The target was the cell shape determination protein CcmA from a Marinimicrobia bacterium.

Target sequence: MSLLNNKNNNISSIVGPEMEIKGDVSVKGDLLIYGTIHGDVKSSGDIITAKDSVINGNMESQNASISGKIKGNLAIKSKITLKKNAHLEGDLKAAIITLEEGAKFDGMCSMVNQKLNNATTINRSFKTANEQV

Starting binder: LRYRIPGYGKRIRVIAYDDEESGKILIEIVMSASVSRVLNKVLKLASRLGLELRISYFKRKKTGEEAYNMFILVDNEEQLEKIIREIEKSL

The structures here were computed, so every effect on binding is a prediction and not a measurement.

The first candidate, K62E+D75K, left predicted affinity essentially unchanged. Both mutations reversed charges in binder loops, and neither position contacted the target consistently before or after. Elsewhere, binder Ser56 lost its hydrogen bond to target Asp106, and binder Phe71 lost contact with target Ile122 and Arg124, at no apparent cost. The starting design was kept.

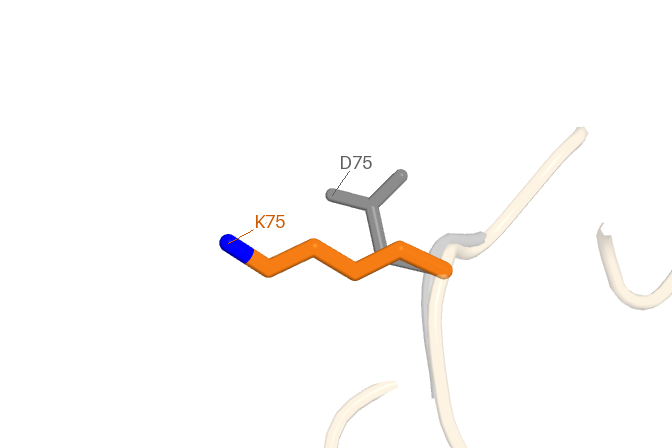
D75K, with the old binder overlaid on the new pose and no target residue near enough to draw; close-ups show old side chains in gray, new ones in orange and target residues in blue. Each close-up shows one of several predicted models, with close polar atoms joined by dashes; the discussion ignores those that don't recur across predictions.

With S34K+K62Q, computed binding also held level. Lys34, in a binder loop, only grazed target Glu101, as the serine had, and formed no salt bridge despite its complementary charge. Binder position 62 remained out of contact. Neither mutation was retained.

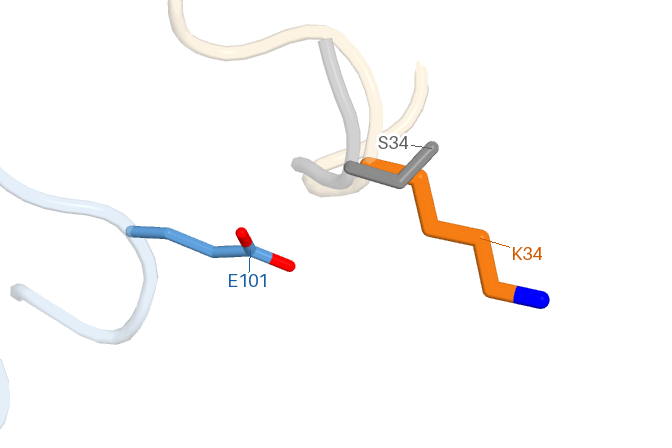
S34K beside target Glu101.

L43V+S56H was predicted to destabilize the complex, and the binder could no longer be placed reliably. Leu43, in the binder's first helix, had lightly touched a hydrophobic patch of target Ile97, Leu99 and Met111, which a shorter valine might not reach. Histidine replaced the serine in binder strand 4 that had hydrogen-bonded to target Asp106. Either mutation could have been responsible, and both were dropped.

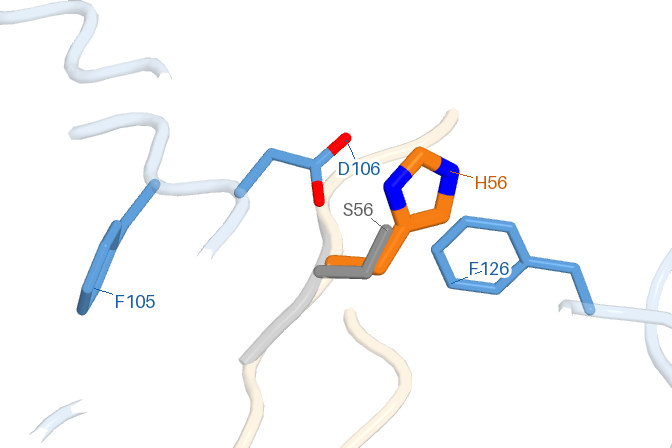
S56H with target Phe105, Asp106 and Phe126.

The modelled interaction got weaker with L53M+Y68D, which also gave an uncertain binding mode. Leu53, in binder strand 4, had met target Cys109 through both close contact and backbone hydrogen bonding. Tyr68, in binder strand 5, had hydrogen-bonded to the backbone of target Ala103. Methionine can preserve backbone pairing, whereas aspartate lacks tyrosine's reach and ring, so Y68D was the likelier cause, though it was not tested alone. The pair was discarded.

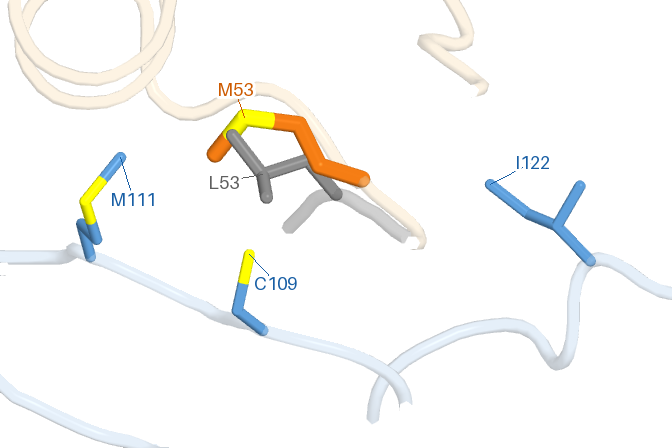
L53M near target Cys109, Met111 and Ile122.

Predicted affinity fell sharply for S56P+L73Y, and no dependable arrangement of the two chains emerged. Binder position 56 lay between Ile55 and Tyr57, whose backbones paired with target Gly107 and Phe105. Proline lacks an amide hydrogen and fits poorly within a strand, so it may have distorted this pairing. In binder strand 5, a bulkier tyrosine replaced the leucine that had rested against target Thr120 and Ile122. The starting design stayed in place.

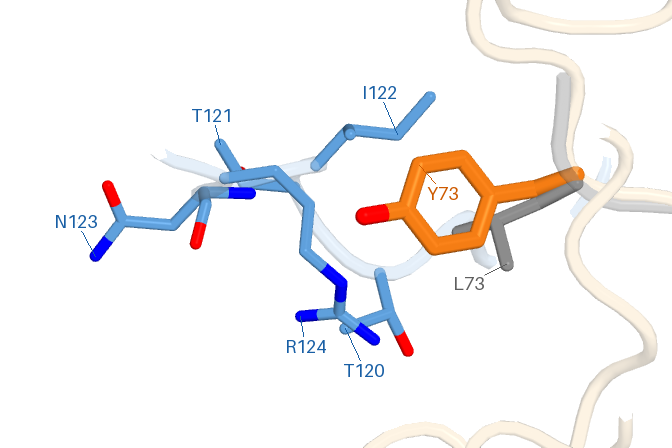
L73Y overlaid on the earlier design's pose, with target residues Thr120 through Arg124.

For I55D+F58N, computed binding went down steeply, leaving the binder's position unresolved. Both mutations lay in binder strand 4. Ile55 had nestled against target Phe105 and Cys109, and burying a charged aspartate on that nonpolar surface would be costly. Binder Phe58 had made no consistent target contact, although losing it could have affected the fold. This candidate was set aside.

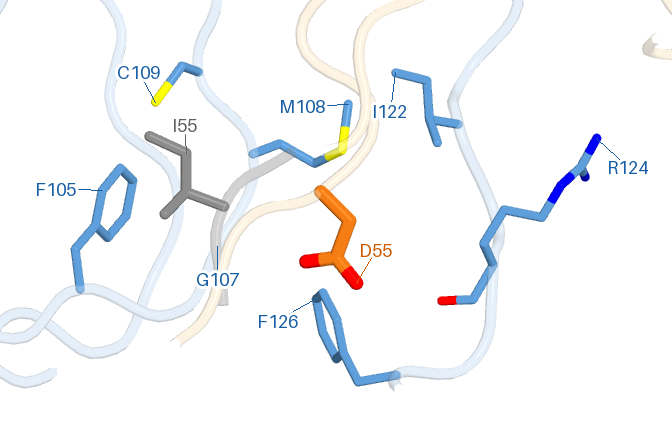
I55D among target residues including Phe105, Gly107 and Cys109.

S36G+I55V lowered predicted affinity, again without a trustworthy model of the complex. Ser36, in the binder's first helix, had lain against target Glu101, and glycine both removes that side chain and tends to loosen a helix. Valine kept binder position 55 hydrophobic but offered one carbon less to target Phe105 and Cys109. The two effects could not be separated, and neither mutation was kept.

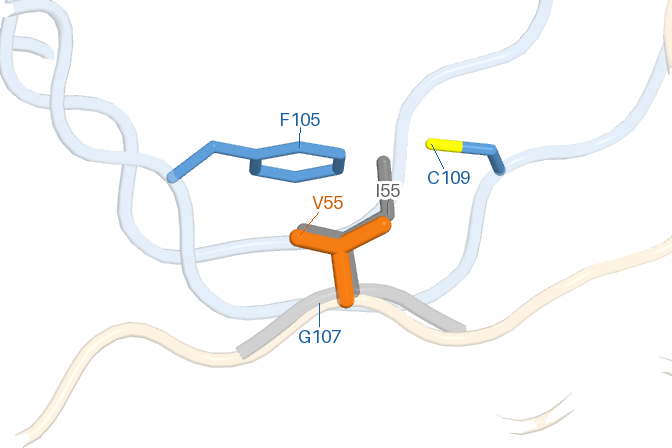
I55V with target Phe105, Gly107 and Cys109.

L53A+S56K was predicted to stabilize the complex. Binder Ala53 kept the backbone hydrogen bonding to target Cys109 while giving up leucine's close contact, suggesting that the main chain mattered most there. Binder Lys56 lost serine's hydrogen bond and only brushed target Phe105, Asp106 and Phe126, though its positive charge may have suited the aspartate. Binder Leu26 shifted from target Arg124 to Phe126, binder Phe71 also left Arg124, and binder Ser36 exchanged its contact with target Glu101 for a hydrogen bond to that residue's backbone. No single change clearly explained the gain. This became the best design so far, and both mutations were carried forward.

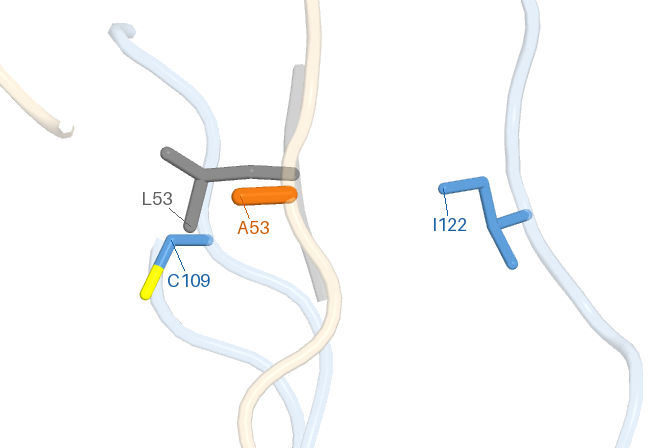
L53A beside target Cys109 and Ile122.

K56E+N69Q made the modelled interaction much weaker and its geometry uncertain. Glutamate put a negative charge on the binder near target Asp106, where repulsion would be plausible. In binder strand 5, Asn69 had touched target Ala129, and the longer glutamine may have fitted less well. Both mutations were rejected.

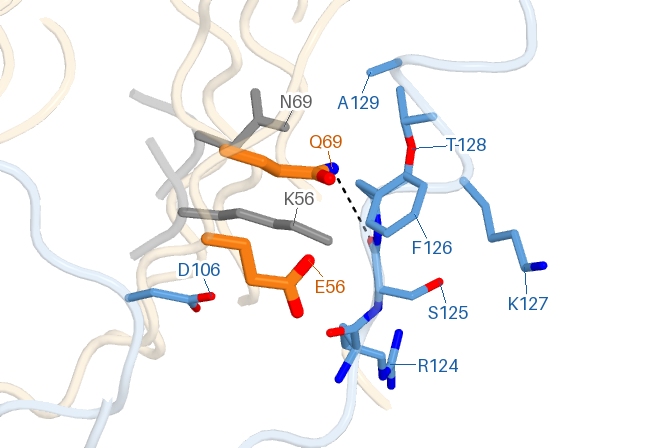
K56E+N69Q with target Asp106 and the stretch from Arg124 to Ala129.

A large drop in computed binding followed S32L+Y57Q, with no reliable placement of the binder. Ser32, in binder strand 3, had made no regular target contact. Binder Tyr57 had lain against target Lys104 and paired its backbone with target Phe105. An aromatic ring gives a lysine's long chain a broad surface to rest on, and glutamine may have been a poor substitute, although S32L could also have contributed. The best design so far stood.

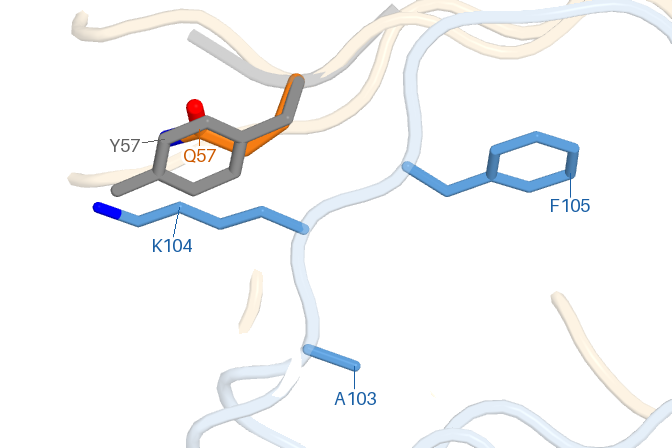
Y57Q with target Ala103, Lys104 and Phe105.

Predicted affinity rose substantially with S34R+S36V. Binder Val36 gave up serine's hydrogen bond to the backbone of target Glu101 and instead fitted against both Leu99 and Glu101, adding nonpolar contact from the helix. Binder Arg34 only skimmed Glu101, like the serine and lysine tried there before. The contacts therefore pointed toward the valine, but the mutations were not tested separately. Both entered the best design so far.

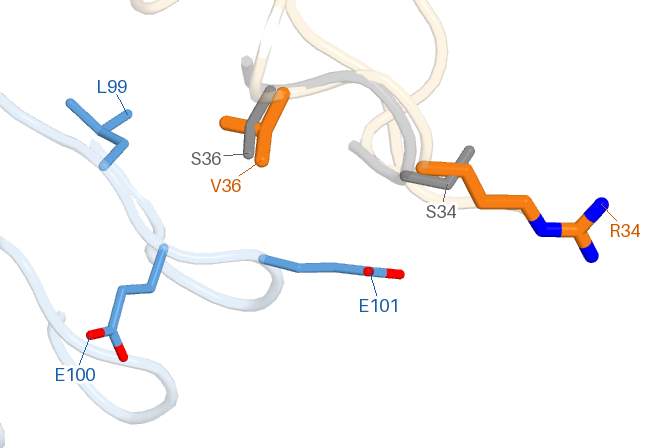
S34R+S36V beside target Leu99, Glu100 and Glu101.

N40Q+R60N was predicted to destabilize the complex greatly. Yet Gln40, in the binder helix, preserved asparagine's contact with target Thr98 and its hydrogen bond to the backbone of target Leu99. Arg60, in binder strand 4, had been at the fringe of target Asn130, Gln132 and Val133, and Asn60 reached only Gln132. Binder Glu52 also lost its hydrogen bond to target Ser110. These modest differences did not explain so large a loss. The mutations were not adopted.

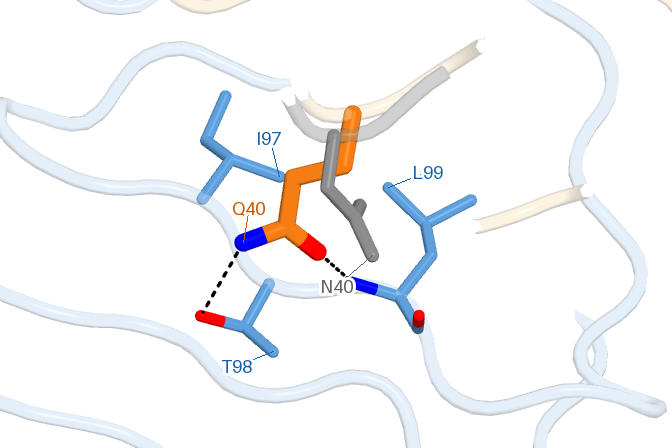
N40Q with target Ile97, Thr98 and Leu99.

G7Y+D19Y made no appreciable difference to the modelled interaction. Binder loop position 7 stayed clear of the target. In binder strand 2, Tyr19 traded aspartate's salt bridge with target Arg124 for contact with target Phe126, and binder Glu21 lost its own contact and salt bridge with Arg124. Either the aromatic contact compensated or those charge pairs contributed little. The best design so far was retained.

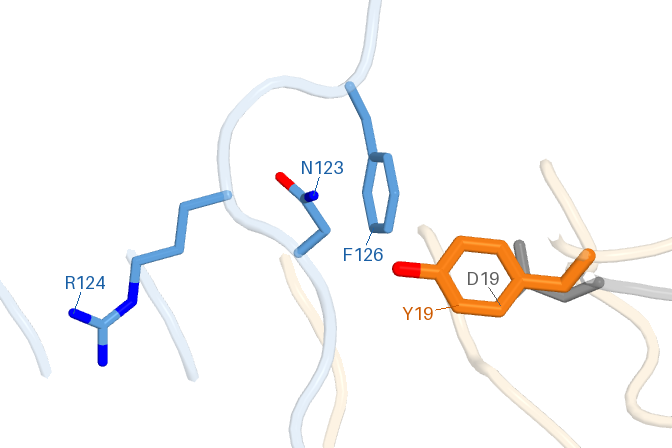
D19Y near target Asn123, Arg124 and Phe126.

Computed binding went down with R54Y+F71Y, even though both positions gained contacts. Arg54, in binder strand 4, had touched target Met108 and Ile122, and tyrosine added Gly107 and Phe126. Tyr71, in binder strand 5, stayed against target Phe126 and added a hydrogen bond to the backbone of target Lys127. The contacts did not account for the decline, though losing a positive charge near target Asp106 may have mattered. Neither tyrosine was kept.

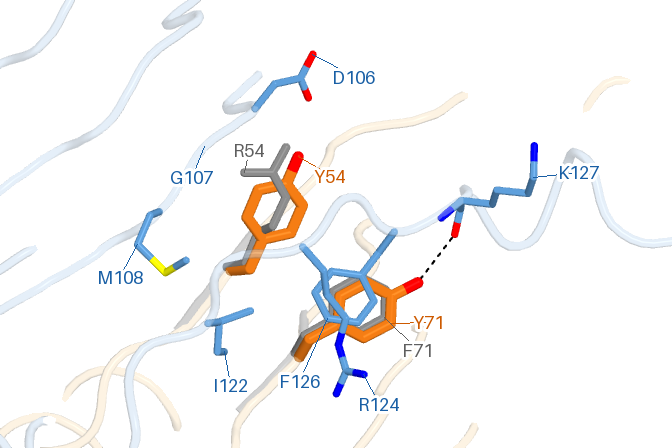
R54Y+F71Y among target residues including Met108, Ile122, Phe126 and Lys127.

With E21A+S47A, the modelled interaction got stronger. Ala21, in a binder loop, gave up glutamate's salt bridge and remained only loosely in touch with target Arg124, further suggesting that this charge pair was dispensable. Binder Ala47 sat against target Met111, as the serine had. Alanine favors helices and suits a nonpolar neighbor, which might have helped, but no new contact explained the improvement. Both mutations joined the best design so far.

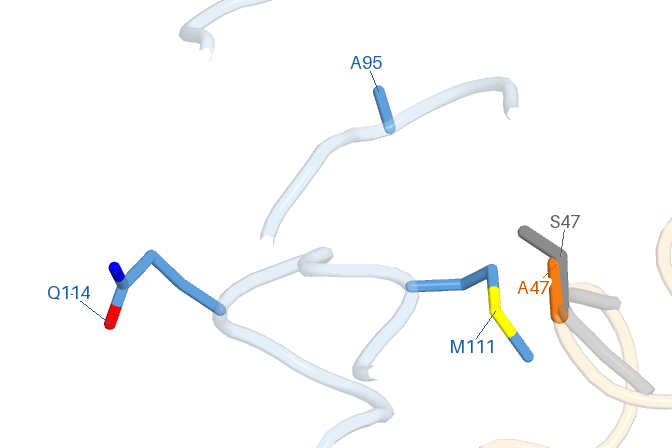
S47A with target Ala95, Met111 and Gln114.

A33L+I55Y caused a steep fall in predicted affinity, and the binding mode became unclear. Ala33, in a binder loop, had made only slight contact with target Glu101. At binder position 55, tyrosine's large ring may have crowded target Phe105 and Cys109 and disturbed the backbone pairing with target Gly107, although the added leucine could not be excluded as a cause. Both were dropped.

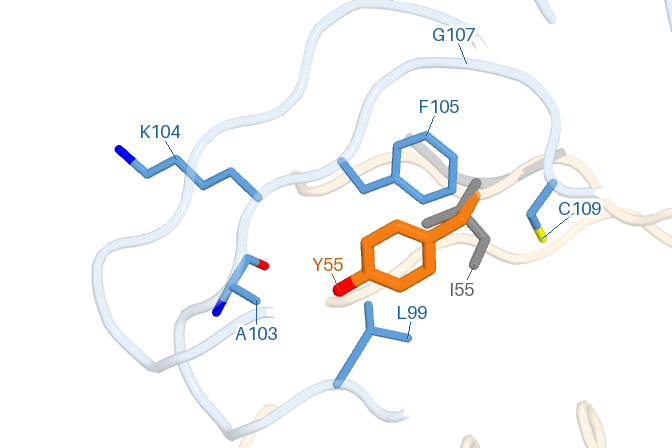
I55Y among target residues including Leu99, Phe105, Gly107 and Cys109.

For A46L+I55V, computed binding stayed about where it was. Leu46, in the binder helix, made firm contact with target Met111, which alanine had scarcely reached. Binder Val55 kept its contact with target Phe105 and its backbone pairing with Gly107, but lost Cys109. Binder Arg54 gained a salt bridge to target Asp106, while binder Lys24 lost its contact and hydrogen bond with target Thr120. Gains and losses may have cancelled. Valine was evidently tolerable in this setting, which cast some suspicion on the glycine in S36G+I55V. The pair was not carried forward.

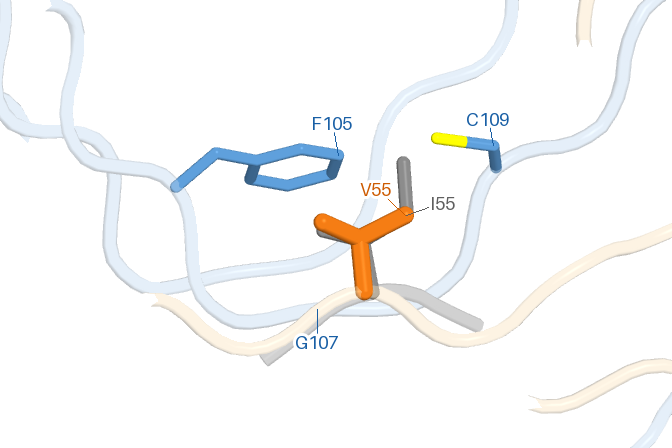
I55V with target Phe105, Gly107 and Cys109.

The best design overall carried E21A+S34R+S36V+S47A+L53A+S56K. Its predicted binding was far stronger than the starting design's, and its interface was modelled with confidence.

Final binder: LRYRIPGYGKRIRVIAYDDEASGKILIEIVMSARVVRVLNKVLKLAARLGLEARIKYFKRKKTGEEAYNMFILVDNEEQLEKIIREIEKSL

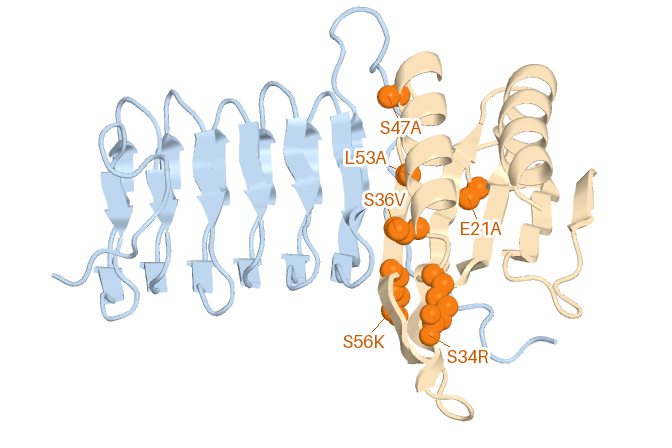
The final complex, with the target in pale blue, the binder in pale orange and side chains that differ from the start as orange spheres.

Taken together, the predictions favored a binder that extended the target's sheet, with the backbones of binder Ala53, Ile55 and Tyr57 pairing with target Cys109, Gly107 and Phe105. Along that strand, alanine sufficed at position 53, while 55 suited a medium-sized branched hydrophobic residue and 57 an aromatic one. Arg54 and Lys56 supplied long, positive side chains near target Asp106.

The favored binder also covered target Ile97, Leu99, Cys109 and Met111 with nonpolar helix residues: Val36, Leu39, Leu43 and Ala47. Binder Asn40 and Tyr68 added hydrogen bonds to the backbone of target Leu99 and Ala103. Along the target's C-terminal loop, binder Leu26 and Phe71 offered hydrophobic surfaces to Phe126, and binder Leu73 did so to Ile122. Salt bridges to target Arg124 appeared less important, although the one from binder Asp19 remained.

The predictions argued against proline or glutamate at binder position 56, aspartate or tyrosine at 55, glycine at 36, and replacing Tyr57 or Tyr68 with smaller polar residues. They also favored leaving Asn40 and Arg60 in place, for reasons the contacts did not reveal. Because every candidate combined two mutations, these preferences at individual positions remained inferences.